# Mutations at a modelled nanobody interface with 3-oxoacyl-[acyl-carrier protein] reductase

The starting design is a 122-residue nanobody (VHH) set against 3-oxoacyl-[acyl-carrier protein] reductase from leotiomyceta, possibly a single domain of it. Nothing here is measured in a lab: structures and outcomes alike are computed predictions.

Target sequence: MASLEGKVIAVTGAASGIGRAVARECASRNARLALADVQRKQLEEFAKELESEGTEVTATVVDVSDSDSVDRWIGATIDHYGRLDGAANIAGIEGDEKVFLITTRSL

Starting nanobody: QVQLVESGGGLVQAGGSLRLSCAASGSISSFSRVGWYRQAPGKQRELVAVINKFGVTDYADSVEGRSTISSDNAKNTVYLQLSSLKPEDTAVYYCNARLYPGLFLDDPEDYWGQGTQVTVSS

Numbering runs sequentially along each chain, without an antibody scheme. The binder's CDR3 lies along a target strand, where its Leu103 and Leu105 form backbone hydrogen bonds with target Ala59. Between them, binder Phe104 rests on the strand and a neighbouring helix, while binder Asp106 and Asp107 form salt bridges with target Arg40.

A second patch surrounds the end of another target helix. There, binder Tyr100 meets target Ala76, CDR1 residues Ser32 and Arg33 meet target Asp79, and CDR2 residue Phe54 covers target His80, Tyr81 and Gly82. Each round mutates the best design so far, called the reference, and is compared with it.

## Round 1: F104N and D106Y

The model predicts that F104N with D106Y greatly weakens the interface. In the reference, binder Phe104 contacts target Arg40, Leu43, Glu44 and Ala59 through Val61, and binder Asp106 hydrogen-bonds to the backbone of target Val61. The variant cannot be placed reliably. A small amide probably cannot replace the broad phenyl ring, though Tyr106 may share the blame.

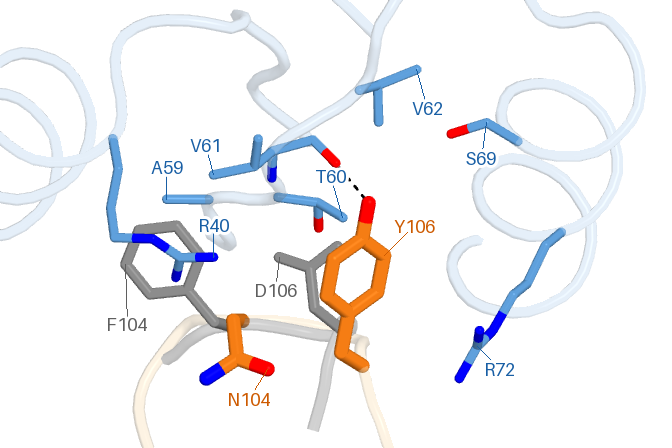
F104N and D106Y near target Arg40, Thr60 and Val61, with old side chains gray, new ones orange and target residues blue. Here and below, any dashes link polar atoms that lie close in one sampled model; only those that persist from model to model count as bonds in the text.

## Round 2: N52D and F54Y

Next to the reference, the N52D and F54Y variant is predicted to bind far worse. Binder Asn52 only grazes target Ile78, Asp79 and Leu107, and the variant has no dependable pose. A new negative charge near target Asp79 could be repulsive, or the hydroxyl added to the binder's ring could fit poorly.

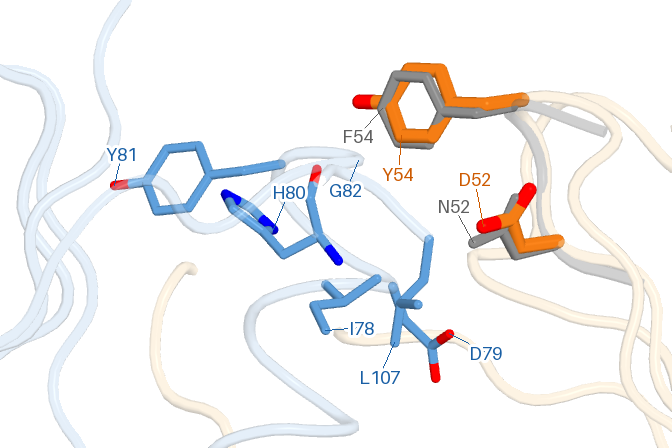
N52D and F54Y laid onto the reference pose, with target Ile78 through Gly82 and Leu107.

## Round 3: F54M

Per the model, F54M probably lowers affinity. Binder Met54 keeps the contact with target Gly82 but loses His80 and Tyr81. This single mutation suggests that a flat ring suits those aromatic target residues better than a flexible hydrophobic chain does.

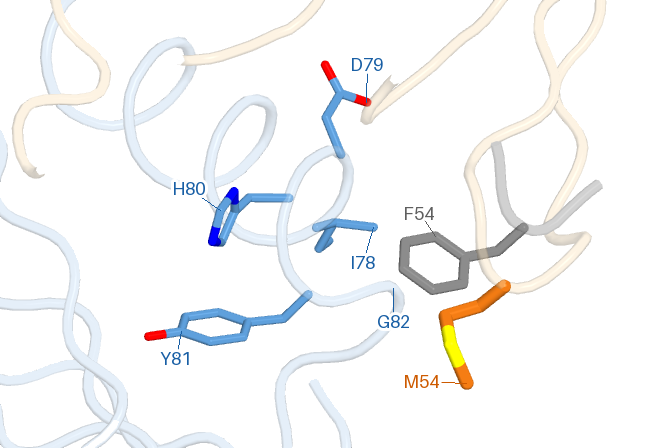
F54M beside target His80, Tyr81 and Gly82.

## Round 4: F104E and D106Y

F104E with D106Y is computed to be strongly unfavorable. No reliable pose emerges. Glutamate could in principle pair with target Arg40, but it also brings charge to where binder Phe104 covers target Leu43, Val61 and the acidic Glu44. Because D106Y is again present, the cost of losing the ring is not isolated.

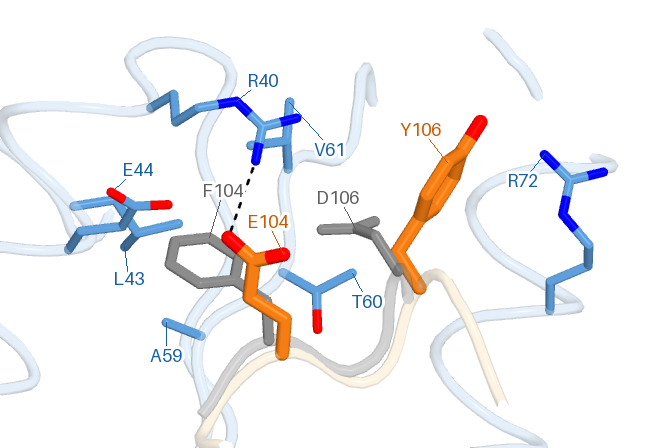
F104E and D106Y with target Arg40, Leu43, Glu44 and Val61.

## Round 5: L105Y and D107E

The model indicates that L105Y with D107E weakens the interface severely. Binder Tyr105 keeps the leucine's contacts and adds hydrogen bonds to target Thr60 and His80, whereas binder Glu107 loses the salt bridge to target Arg40. Binder Arg98 and Tyr100 gain bonds to target Asp79, but binder Leu103 loses its backbone bond to target Ala59. Disturbed strand pairing may outweigh the added contacts.

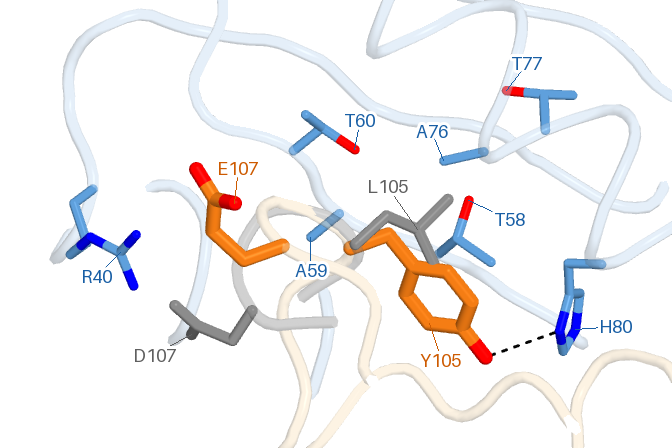
L105Y and D107E with target Arg40, Ala59, Thr60 and His80.

## Round 6: F54L and D107I

Compared with the reference, the F54L and D107I variant is expected to bind far worse. It removes both the ring lying on target His80 and Tyr81 and a charge paired with target Arg40. Disrupting both patches at once is a plausible cause, though there is no trustworthy pose to inspect.

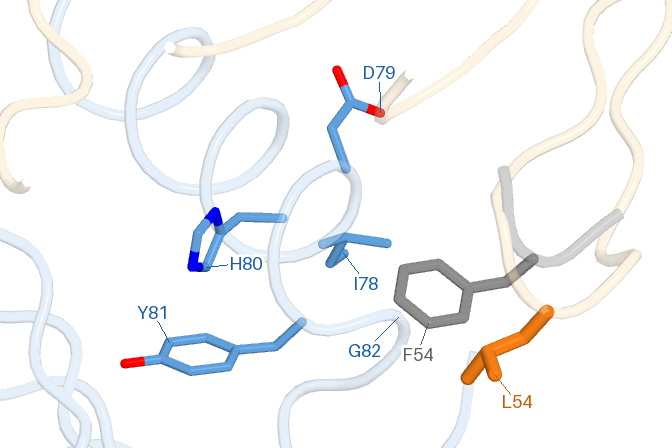
F54L beside target His80, Tyr81 and Gly82.

## Round 7: D106N

According to the model, D106N probably boosts affinity, and the variant becomes the reference. Binder Asn106 gives up the salt bridge to target Arg40 but still sits against target Thr60 and Val61, bonding to the latter's backbone. Binder Leu103 gains contacts with target Glu44, Thr58 and Ala59. A neutral side chain of similar size may let CDR3 settle more closely along the strand.

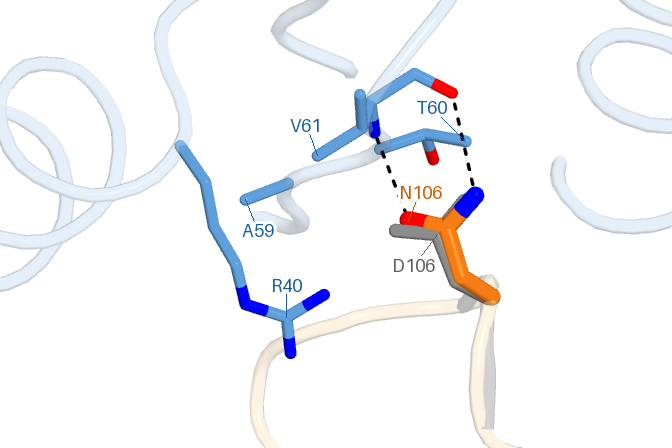
D106N with target Arg40, Ala59, Thr60 and Val61.

## Round 8: N52V and V56N

N52V with V56N is predicted to be favorable, and both are carried forward. Binder position 52 shifts from target Asp79 to the loop residues Gly82 and Leu107. Binder Asn56 also reaches target Gly82, whereas Val56 has no stable contact in the reference. Binder Ser32 gains a hydrogen bond to target His80, and binder Phe54 trades target Gly82 for target Arg32. Valine plausibly suits the nonpolar target Leu107, but neither mutation can be credited alone.

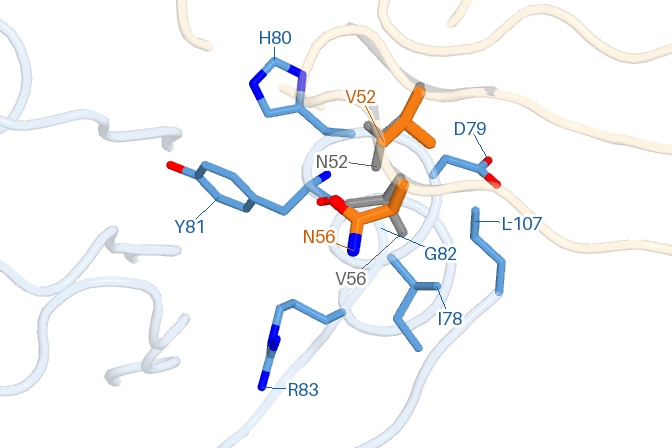
N52V and V56N with target Asp79, Gly82 and Leu107, the old binder laid onto the new pose.

## Round 9: S32G

The model predicts that S32G weakens the interface. Binder Ser32 touches and hydrogen-bonds to target His80, while Gly32 merely brushes target Asp79. Binder Phe54 also loses target Arg32 and Glu56. The serine hydroxyl may help hold this whole patch in position.

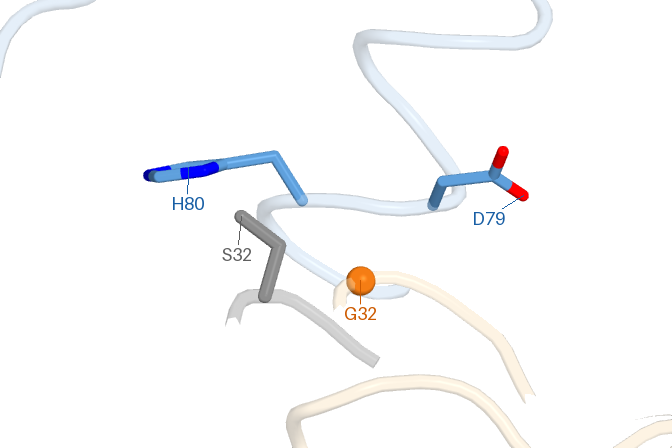
S32G beside target Asp79 and His80.

## Round 10: V52T and K53R

Next to the reference, the V52T and K53R variant binds worse in the model. Binder Thr52, shaped like valine but polar, loses target Gly82 and Leu107. Binder Arg53 gains a hydrogen bond to the backbone of target His80, but binder Ser32 loses its own bond to that residue. The new polar contact apparently does not repay these losses.

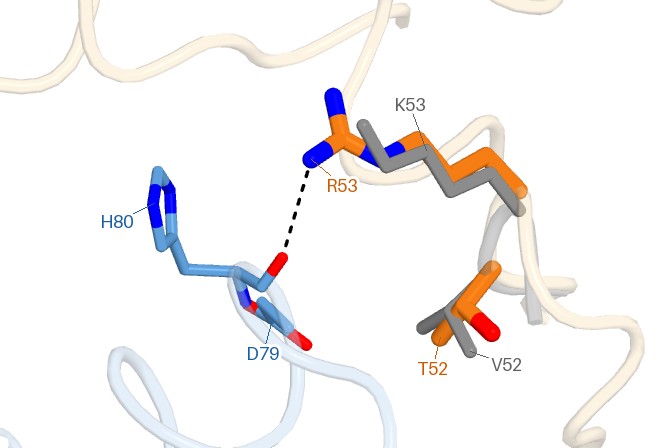
V52T and K53R with target Asp79 and His80, the old binder laid onto the new pose.

## Round 11: F54L and Y100K

Per the model, F54L with Y100K probably lowers affinity sharply. In the reference, binder Phe54 contacts target Arg32, Glu56, His80 and Tyr81, while binder Tyr100 lies on target Ala76 and hydrogen-bonds to Asp79. The variant cannot be positioned with confidence. Lysine might pair with that aspartate, but losing both rings likely sacrifices too much packing.

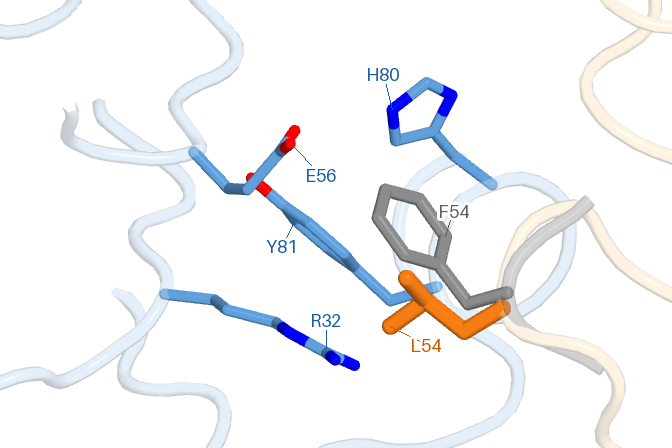
F54L laid onto the reference pose, with target Arg32, Glu56, His80 and Tyr81.

## Round 12: S32Y

S32Y is computed to be strongly unfavorable. Binder Tyr32 touches target Asp79 and His80 without making the serine's hydrogen bond, and binder Val52 loses target Gly82 and Leu107. The penalty exceeds that of glycine, suggesting that the bulky ring also pushes CDR2 out of place.

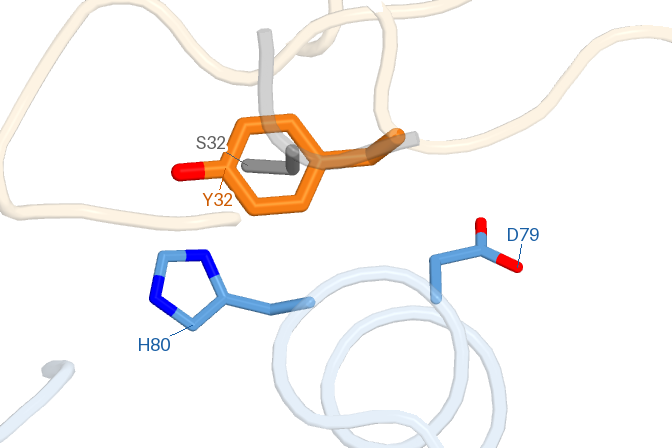
S32Y beside target Asp79 and His80.

## Round 13: F54Q and T57F

The model indicates that F54Q with T57F greatly weakens the interface. Binder Gln54 retains only target Tyr81, and binder Phe57 finds no lasting partner where threonine skims target Leu107. Binder Val52 and Asn56 also lose contacts with target loops. This fits a need for phenylalanine at binder position 54, although T57F may contribute.

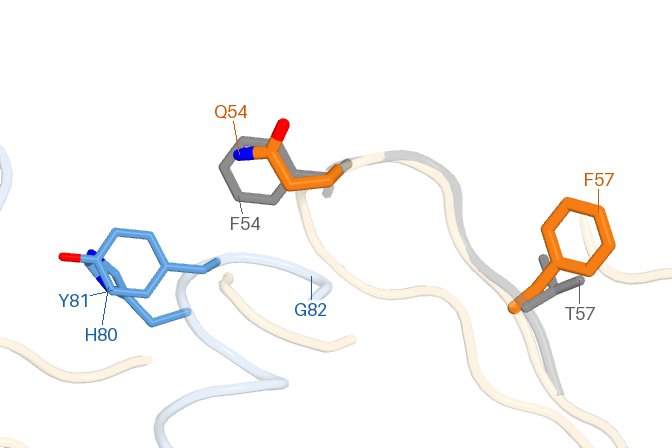
F54Q and T57F with target His80, Tyr81 and Gly82, the old binder laid onto the new pose.

## Round 14: Y100T and L103I

Against the reference, the Y100T and L103I variant is predicted to bind far worse. Binder Ile103 preserves the leucine's contacts and adds target Val57. Binder Thr100, however, no longer reaches target Ala76 or Asp79, and CDR1 loses contacts with target Asp79 and His80. The missing tyrosine is the likelier cause, though it is not tested alone.

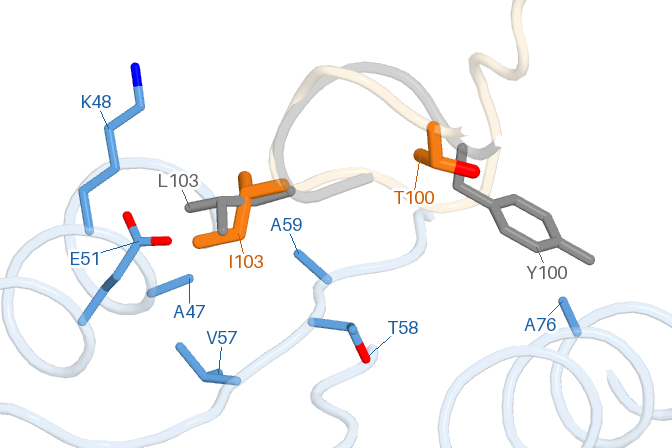
Y100T and L103I with target Ala47, Val57, Ala59 and Ala76.

## Round 15: R33S and L105F

According to the model, R33S with L105F probably lowers affinity by a wide margin. No credible pose is found. Serine cannot reproduce the salt bridge from binder Arg33 to target Asp79, and phenylalanine may be too large for the place binder Leu105 occupies among target Thr58, Ala76 and His80.

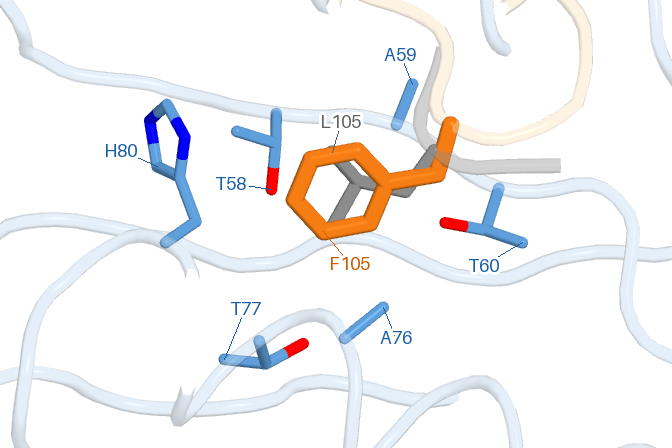
L105F with target Thr58, Ala59, Ala76 and His80.

## Round 16: F31L and S32D

F31L with S32D is predicted to be favorable, and the variant becomes the reference. Binder position 31 has no stable target contact before or after, and binder Asp32 keeps the hydrogen bond to target His80. Binder Val52 gains target Asp79, binder Leu103 exchanges packing on target Lys48 for Ala59, and some packing on target His80 is lost. A carboxylate may partner histidine better than a hydroxyl does, but the contacts do not clearly explain the gain, and F31L could act indirectly.

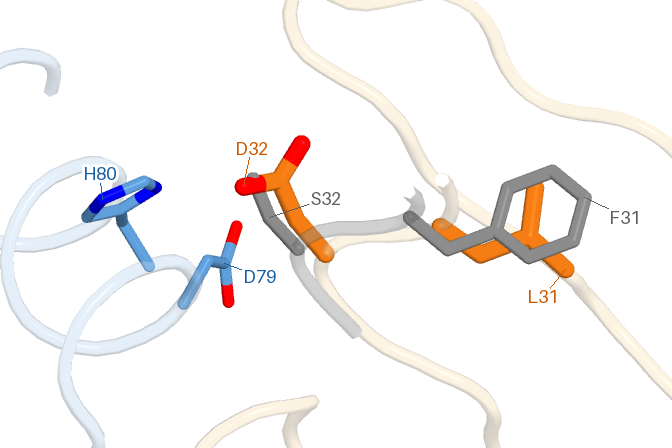
F31L and S32D with target Asp79 and His80.

## Combined design: F31L, S32D, N52V, V56N and D106N

The round 16 variant is the best overall. Its interface is modelled with confidence, and it is predicted to bind far better than the starting design.

Final nanobody: QVQLVESGGGLVQAGGSLRLSCAASGSISSLDRVGWYRQAPGKQRELVAVIVKFGNTDYADSVEGRSTISSDNAKNTVYLQLSSLKPEDTAVYYCNARLYPGLFLNDPEDYWGQGTQVTVSS

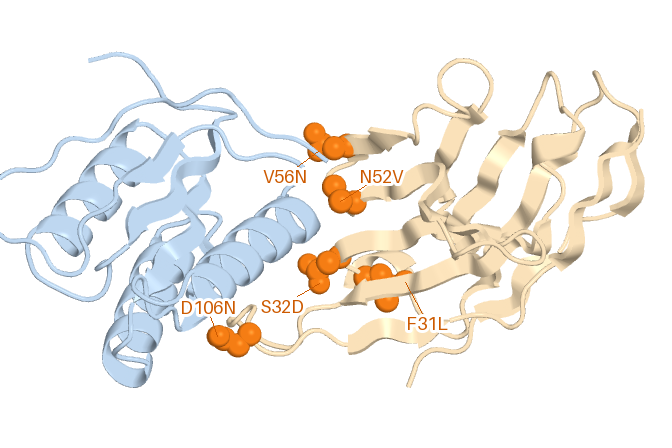
The final complex, with the target pale blue, the binder pale orange and the side chains that differ from the start as orange spheres.

## What the target wants from a binder

Along the target strand from Thr58 to Val61, the predictions favor backbone pairing through binder Leu103 and Leu105, with the broad hydrophobic Phe104 between them. At binder position 106, neutral asparagine is preferred to aspartate. Salt bridges to target Arg40 appear dispensable, since the final interface has none.

Around target Asp79 and His80, the predictions favor a small hydrogen-bonding side chain at binder position 32 and phenylalanine at 54, both supported by single mutations. Evidence from paired mutations also favors nonpolar Val52 with Asn56 against the target loops, and keeping Arg33 and Tyr100 as partners for target Asp79.

The predictions argue against glycine or a bulky ring at binder position 32 and against replacing Phe54. Less certainly, because the changes come in pairs, they disfavor polar residues at 104, aromatic residues at 105 or 106, and replacing Asp107. Added contacts are a poor bargain in these models when they come with the loss of backbone pairing to target Ala59 or of the hydrogen bond from binder position 32 to target His80.